Scientist: The target is a single-stranded DNA-binding protein from Bacillaceae, and the binder is an antibody Fv.

Target: MGDINRCIVSGRLVKNPTLYYIERNNEQVAVCQFSIASDRGHRKNPNYIDIVVWREYGESCANHLVAGQEVTVDGKIVTRFRIDNGKNIKITELHAEEVKFGQKPKNESK

Starting heavy and light chains: VH: QVQLVQSGGGLVKPGGSLRLSCAASGFTIRHYYMSWIRQAPGKGLEWVSDIFHRDSSTEYADFVKGRLTISRDNVKNSMYLHMNSLRVEDTAVYYCARGSYALRVWGQGTLVTVSA VL: EIVMTQSPGTLSLSPGETATLSCRASQMIKPYQVAWYQQRRGQAPRLLIYGASIRYTDTPDRFRGSGSGTDFILTISRLEPEDFAVYYCQYKHGSQLTFGQGTKLEIK

Co-folded model of the target and the binder:
Amino acid sequence: MGDINRCIVSGRLVKNPTLYYIERNNEQVAVCQFSIASDRGHRKNPNYIDIVVWREYGESCANHLVAGQEVTVDGKIVTRFRIDNGKNIKITELHAEEVKFGQKPKNESK
Amino acid sequence: QVQLVQSGGGLVKPGGSLRLSCAASGFTIRHYYMSWIRQAPGKGLEWVSDIFHRDSSTEYADFVKGRLTISRDNVKNSMYLHMNSLRVEDTAVYYCARGSYALRVWGQGTLVTVSA
Amino acid sequence: EIVMTQSPGTLSLSPGETATLSCRASQMIKPYQVAWYQQRRGQAPRLLIYGASIRYTDTPDRFRGSGSGTDFILTISRLEPEDFAVYYCQYKHGSQLTFGQGTKLEIK
Repeated sequence: MGDINRCIVSGRLVKNPTLYYIERNNEQVAVCQFSIASDRGHRKNPNYIDIVVWREYGESCANHLVAGQEVTVDGKIVTRFRIDNGKNIKITELHAEEVKFGQKPKNESK
Repeated sequence: QVQLVQSGGGLVKPGGSLRLSCAASGFTIRHYYMSWIRQAPGKGLEWVSDIFHRDSSTEYADFVKGRLTISRDNVKNSMYLHMNSLRVEDTAVYYCARGSYALRVWGQGTLVTVSA
Repeated sequence: EIVMTQSPGTLSLSPGETATLSCRASQMIKPYQVAWYQQRRGQAPRLLIYGASIRYTDTPDRFRGSGSGTDFILTISRLEPEDFAVYYCQYKHGSQLTFGQGTKLEIK
């Protein structure tokens, strides 16, 4: 019964993903993070969108995705806050439900 | 309950073919990274092949390319290893497993024996 | 490309002792790429440690993983009879999944 929250974007990974684990109530949960550069069209700077993929799917994404690779991400926008020098910093992330792997860059990583 | 149940296997002559099956229960196989691992008698563990989740992207160890093929049937929630042109050195217990950095769920293993 | 070398090949100890098992990578790797497995006689392997140091579900806390760079260690304190088995370290990155050759922990 919540508001509609769906976001579908495509772009290329800025860097290789990072992977780390956090503890959440009786389990260790994998968190995969990466940013994509999403093209805005002719002569415009890209949109940089932060992506989060959870759990074992996140491990799979971290293992497979490389810098420069195309992806399409389907998920939900989630915000959170972090305290930095006494100030709340709002962080907006796209929490992926699906990640479609696209074209890899030519001989860029492994 | 999450588990992988294997079937297939058996005795086959060199040059022969066989199909190993790995049925998943308690999870949807298309959402996961899946692997085949083998172990020759008295030897260690050796990676054979894996299949990536949604689009069936596959990878193979160098020693297996061209002879073994991994596949997945999302309707039957099962993974297969199609084995062709088998050699005596392919004799091993074959395991299926779920995971990428960590193989969290393992099947019980299926013995394949290749002998004249 | 990455080779994981385990030592020793065989370790003979008594129940109650502490086992130290080594796994060395041929080049620098990240802890999240490393896992440890136990295989008891006649059984499939099972995951013990992932992320180099994180215990998997139901892994007793006497099992401790550590290490970084090229050197990774599995320590088993207060050895129980069921701990006498073969242990494998594992590296994973992209299409490379590589196991060490194994360390057999046997009862003295």

Where does the antibody sit?

Colleague: Against a helical stretch of the target from E56 to H64, and on nearby strands carrying L19, Y21, Q28, E98 and F101. Numbering runs sequentially along each chain, without an antibody scheme, and I mark antibody residues as heavy or light. All structures and binding outcomes here are computer predictions, not measurements.

Scientist: What does heavy Y101L do in CDR-H3?

Colleague: The calculation favors it, and it becomes the working design. Tyrosine touches target L19, E59, A62 and N63, while leucine keeps only E59 and N63. Next door, heavy S100 leaves N63 for E59 and S60 and hydrogen-bonds to the E56 backbone. The smaller side chain may let the loop settle against the helix.

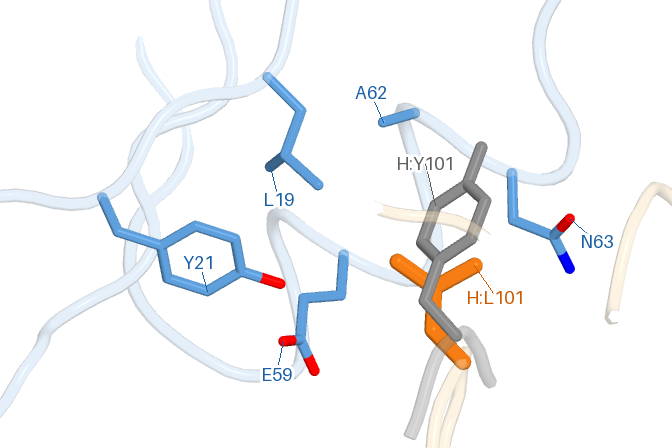
Heavy Y101L beside target L19, E59, A62 and N63, with the old side chain gray, the new one orange and target residues blue. Dashes in these pictures mark polar contacts in a single prediction; some don't hold up in repeat predictions, and the text doesn't count them.

Scientist: And light Y50W, in the framework?

Colleague: It is strongly disfavored. Tyrosine rests against target Y21 and hydrogen-bonds to the Q28 backbone, but with tryptophan no reliable complex emerges. The larger ring may not fit.

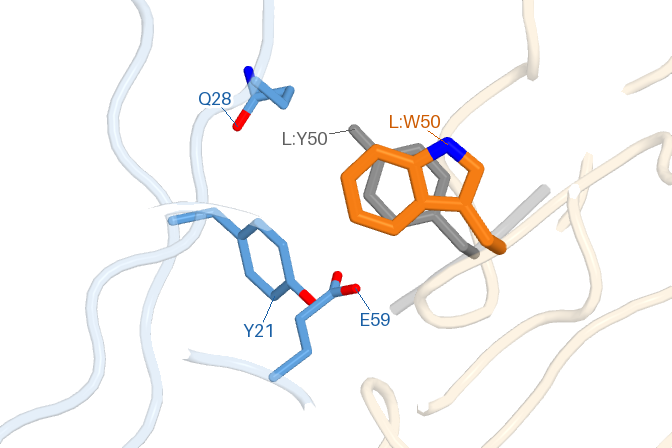
Light Y50W near target Y21 and Q28.

Scientist: How about light I54M in CDR-L2?

Colleague: That is expected to reduce affinity. Both side chains meet target Y21 and Q28, so the contacts don't explain it. Perhaps flexible methionine loses more freedom on binding than branched isoleucine.

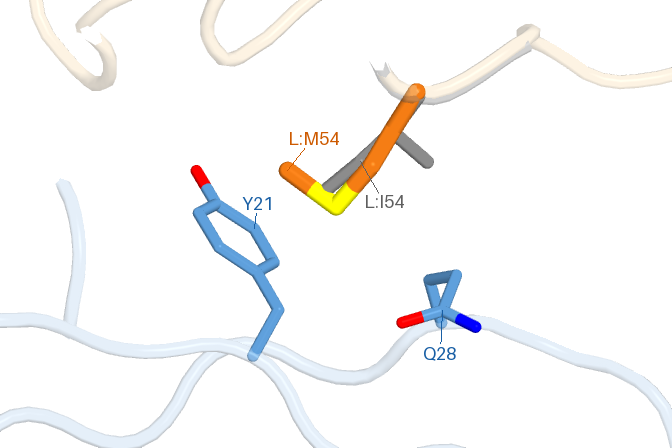
Light I54M beside target Y21 and Q28.

Scientist: What comes of heavy Y33D in CDR-H1?

Colleague: It is expected to enhance affinity and joins the working design. A ring against target H64 gives way to a short carboxylate hydrogen-bonded to target S60. Heavy R54 also drops its salt bridge with target E98 and replaces heavy F52 against target F101. The new hydrogen bond plausibly helps offset those losses.

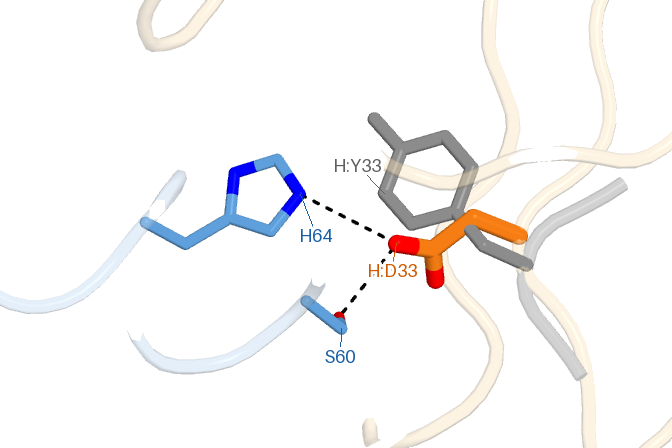
Heavy Y33D with target S60 and H64.

Scientist: Next, heavy G99P in CDR-H3?

Colleague: The calculation disfavors it. Glycine grazes target E56, whereas proline makes no lasting contact, and heavy S100 loses target S60. Heavy R54 gains polar bonds to target Y57 and E98, and heavy F52 regains target F101, but this is not enough. The loop may need a backbone shape that glycine permits.

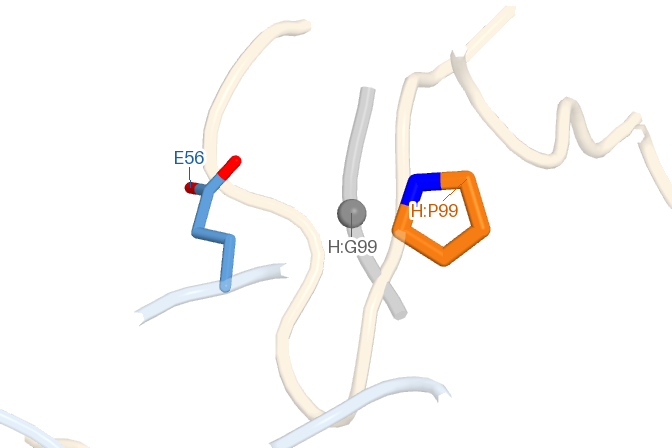
Heavy G99P near target E56.

Scientist: Take heavy S100G and L101Y together with light P31E and I54L.

Colleague: That variant is expected to reduce affinity sharply. Heavy G100 loses serine's contacts with target E59 and S60, only skimming E56 and N63. Heavy Y101 keeps target E59 and hydrogen-bonds to Y21, but loses N63. Light 31 stays clear of the target, and light 54 keeps its partners. A looser hold on the helix is plausible, though no single change can be blamed.

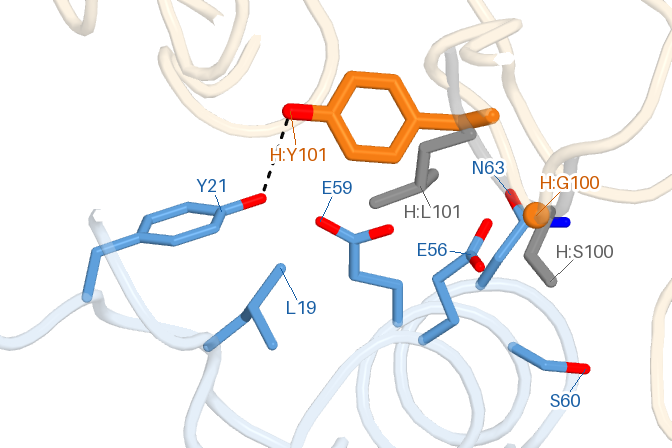
Heavy L101Y and S100G near target Y21, E56, E59, S60 and N63.

Scientist: What about heavy L101H?

Colleague: It is heavily disfavored by the calculation. Histidine retains leucine's contacts with target E59 and N63 and adds a hydrogen bond to the E59 backbone, so lost contacts are no explanation. Since tyrosine also trails leucine, I infer that this spot prefers a nonpolar aliphatic group to a ring with polar atoms.

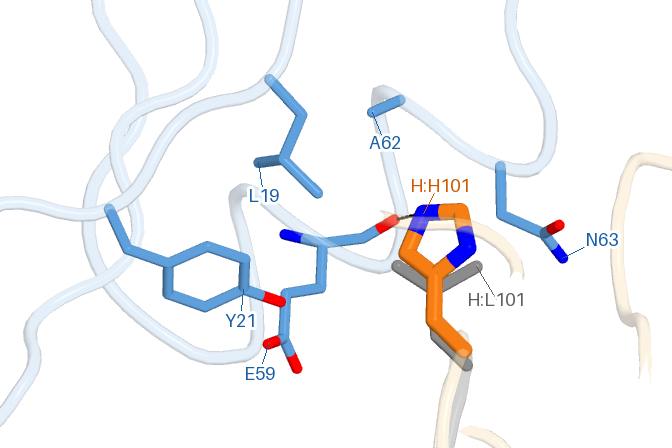
Heavy L101H beside target E59 and N63.

Scientist: And light Y50F?

Colleague: Predicted affinity is about the same, so tyrosine stays. Phenylalanine keeps target Y21 and also touches Q28, suggesting that the hydroxyl is dispensable.

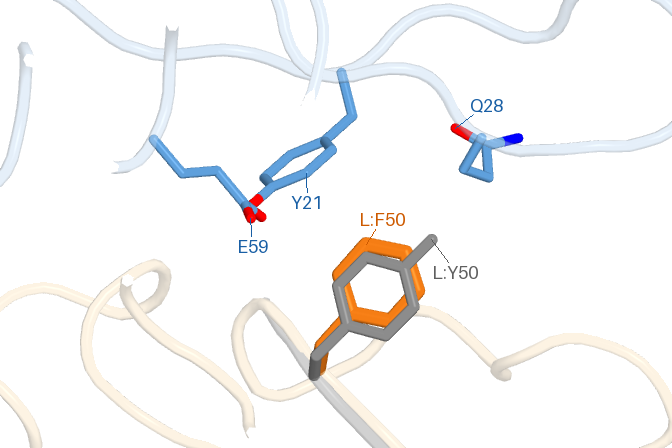
Light Y50F beside target Y21 and Q28.

Scientist: Suppose heavy R54L, R98Y and S100K come with light Y50R.

Colleague: The calculation strongly disfavors them and gives no dependable binding arrangement. Beforehand, heavy R54 touches target F101, heavy R98 forms a salt bridge with E56, heavy S100 meets E59 and S60, and light Y50 meets Y21. Losing the bridge or crowding the helix could each matter, but the effects can't be separated.

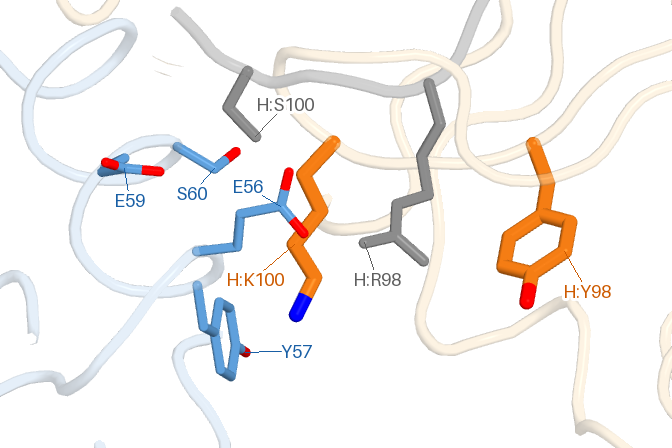
Heavy S100K and R98Y near target E56, E59 and S60.

Scientist: What does heavy R54M do in CDR-H2?

Colleague: It is neither favored nor disfavored, and arginine stays. Methionine keeps target F101 and adds K100, while light G94 loses its hydrogen bond to the target N63 backbone. Positive charge seems optional at heavy 54.

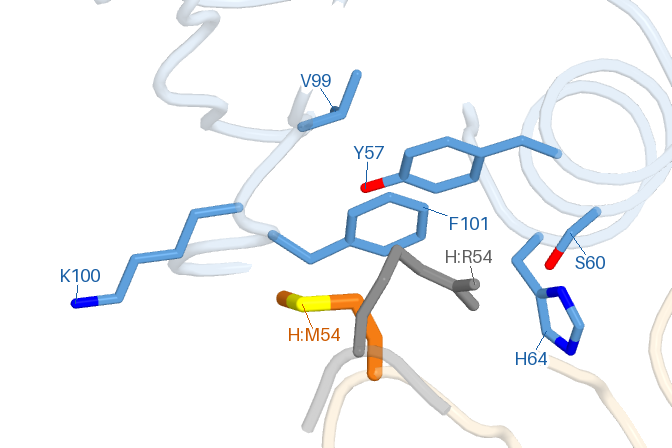
Heavy R54M beside target K100 and F101.

Scientist: Consider heavy R98K and L101N with light Y50S and G51F.

Colleague: A large reduction in affinity is expected, and the complex can't be placed with confidence. The changes alter the salt bridge to target E56, put small polar groups where heavy L101 meets the helix and light Y50 meets target Y21, and add bulk where light G51 just reaches Y21. Any of these could contribute.

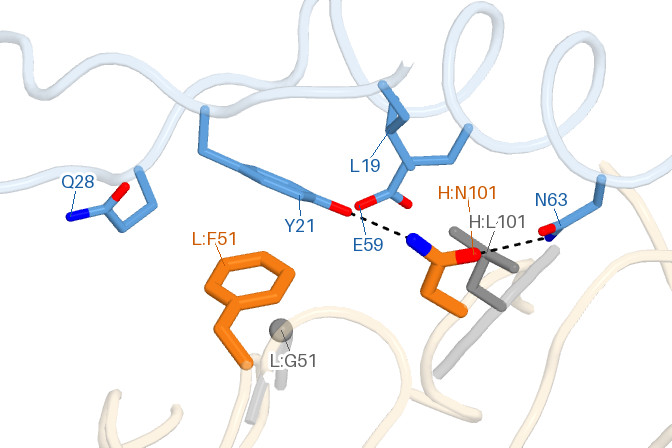
Heavy L101N and light G51F near target Y21, E59 and N63.

Scientist: How does heavy S100A fare?

Colleague: It is favored by the calculation and enters the working design. Alanine meets target E59 and S60 just as serine does, while heavy F52 takes over target F101 from heavy R54. A methyl group may suit this close approach because it has no hydroxyl to strip of water.

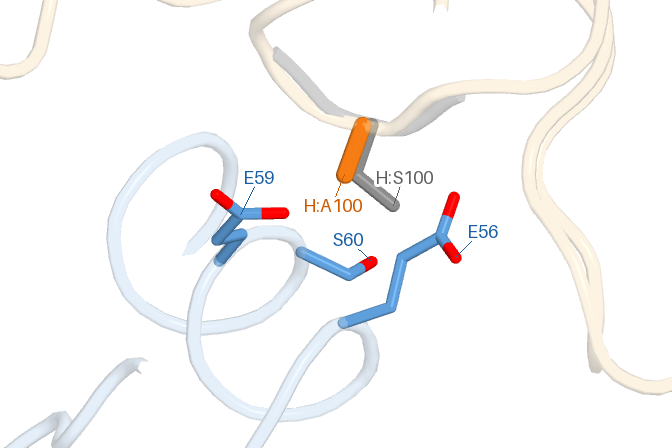
Heavy S100A beside target E59 and S60.

Scientist: And light Y50I?

Colleague: Expected affinity hardly moves, so we keep tyrosine. Isoleucine also lies against target Y21. Taken with the phenylalanine and tryptophan results, this suggests a need for moderate hydrophobic bulk, aromatic or not.

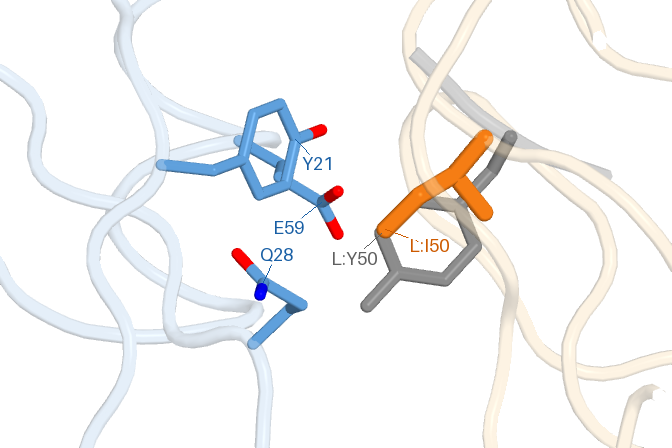
Light Y50I beside target Y21.

Scientist: What of heavy D33H and R98M with light Y32M and G51Y?

Colleague: The combination is strongly disfavored. Heavy 33 trades its hydrogen bond to target S60 for contact with H64, and heavy 98 goes from a salt bridge with E56 to a faint touch. Light M32 keeps target L19, and light Y51 makes fuller contact with Y21 than glycine does. The lost polar bonds are likely suspects, though neither is isolated here.

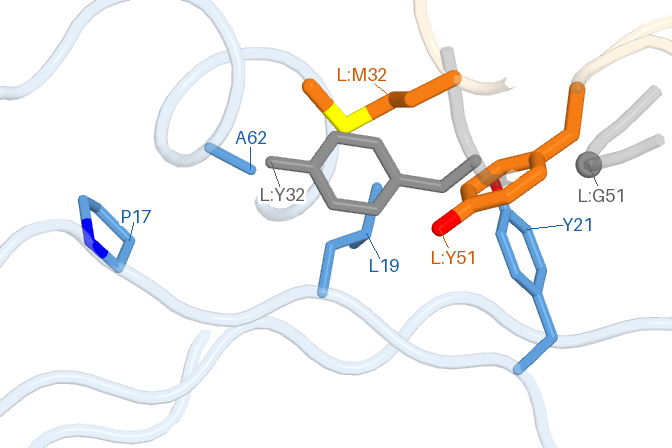
Light Y32M and G51Y near target L19 and Y21.

Scientist: How about heavy R104K in CDR-H3?

Colleague: The calculation is essentially indifferent, and arginine remains. It forms a salt bridge with target E59 and touches E56, while lysine bridges to both. Either positive group appears to suit this acidic patch.

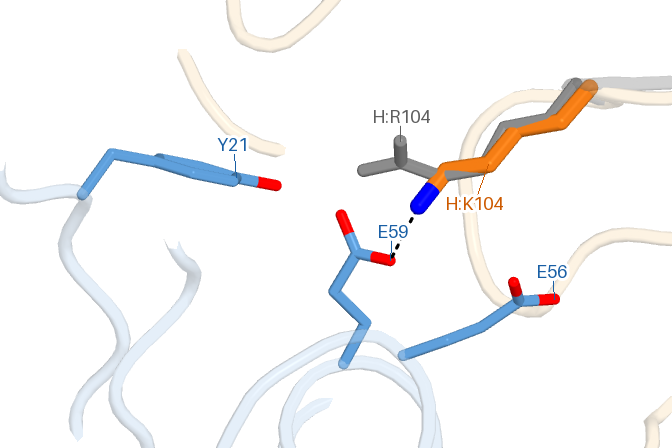
Heavy R104K with target E56 and E59.

Scientist: And light H93N in CDR-L3?

Colleague: No real shift in affinity is expected, so it isn't kept. Histidine brushes target N63, while the asparagine variant hydrogen-bonds to it through the light chain's backbone. An added hydrogen bond need not bring a net gain, since it replaces bonds to water.

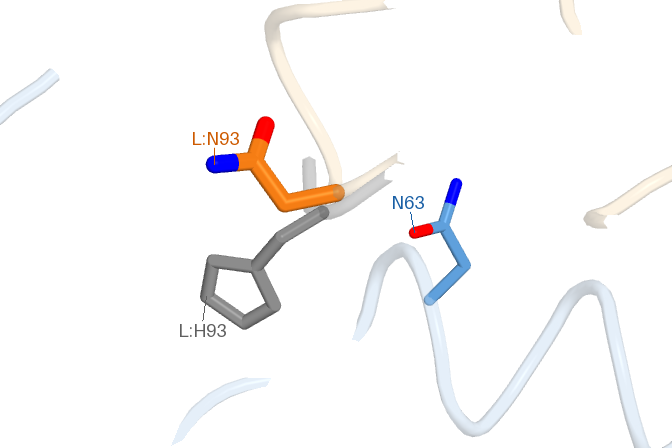
Light H93N beside target N63.

Scientist: What happens with heavy G99H?

Colleague: It is expected to reduce affinity greatly. Glycine's marginal contact with target E56 goes, and histidine finds no stable partner. As with proline, the cause may lie in loop shape or lack of room.

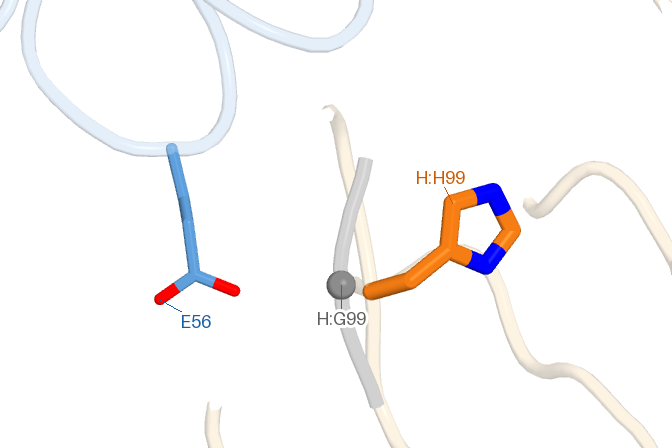
Heavy G99H near target E56.

Scientist: And heavy F52G with light K92R, H93Y and G94L?

Colleague: The calculation favors this variant, which becomes the working design. Heavy 52 gives up target H64 and F101, but heavy S56 picks up F101. Light L94 reaches target H64 and V66 while keeping its backbone hydrogen bonds to N63. Light R92 only grazes N63, as lysine does, and light Y93 now brushes N16 and A62 as well as N63. Leucine may cover surface that phenylalanine vacates, but the credit belongs to the group.

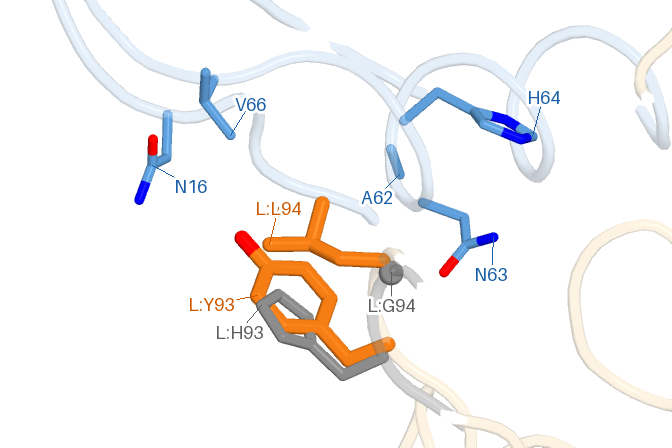
Light G94L and H93Y near target N16, A62, N63, H64 and V66.

Scientist: Which design is best overall?

Colleague: That one, carrying heavy Y33D, F52G, S100A and Y101L with light K92R, H93Y and G94L. The calculation favors it far above the start and is confident in its interface.

Final heavy and light chains: VH: QVQLVQSGGGLVKPGGSLRLSCAASGFTIRHYDMSWIRQAPGKGLEWVSDIGHRDSSTEYADFVKGRLTISRDNVKNSMYLHMNSLRVEDTAVYYCARGALALRVWGQGTLVTVSA VL: EIVMTQSPGTLSLSPGETATLSCRASQMIKPYQVAWYQQRRGQAPRLLIYGASIRYTDTPDRFRGSGSGTDFILTISRLEPEDFAVYYCQYRYLSQLTFGQGTKLEIK

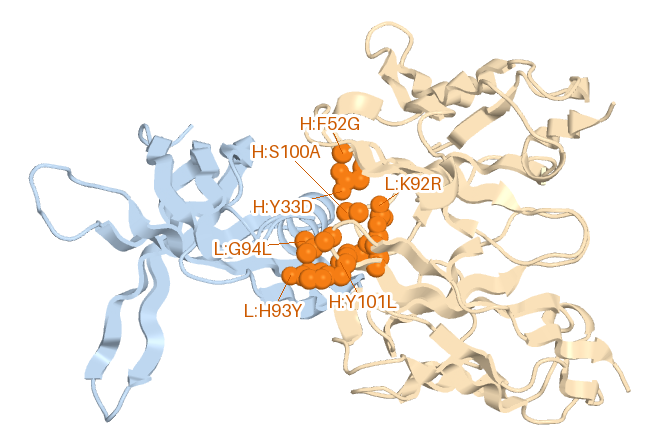
The final complex, with the target pale blue, the binder pale orange and side chains that differ from the start as orange spheres.

Scientist: So what does this target want from a binder?

Colleague: The predictions favor a close fit to its helix: glycine at heavy 99, alanine at heavy 100 and leucine at heavy 101, with aspartate at heavy 33 bonding to target S60. Positive side chains at heavy 98 and 104 pair with target E56 and E59. Lysine serves at heavy 104, while heavy 98 is only ever changed alongside other positions.

On the light chain, they favor a moderately sized hydrophobic residue at 50 and isoleucine at 54 against target Y21. Light L94, favored as part of a group, bonds to target N63 and covers H64 and V66. Avoid proline or histidine at heavy 99, histidine or tyrosine at heavy 101, tryptophan at light 50 and methionine at light 54.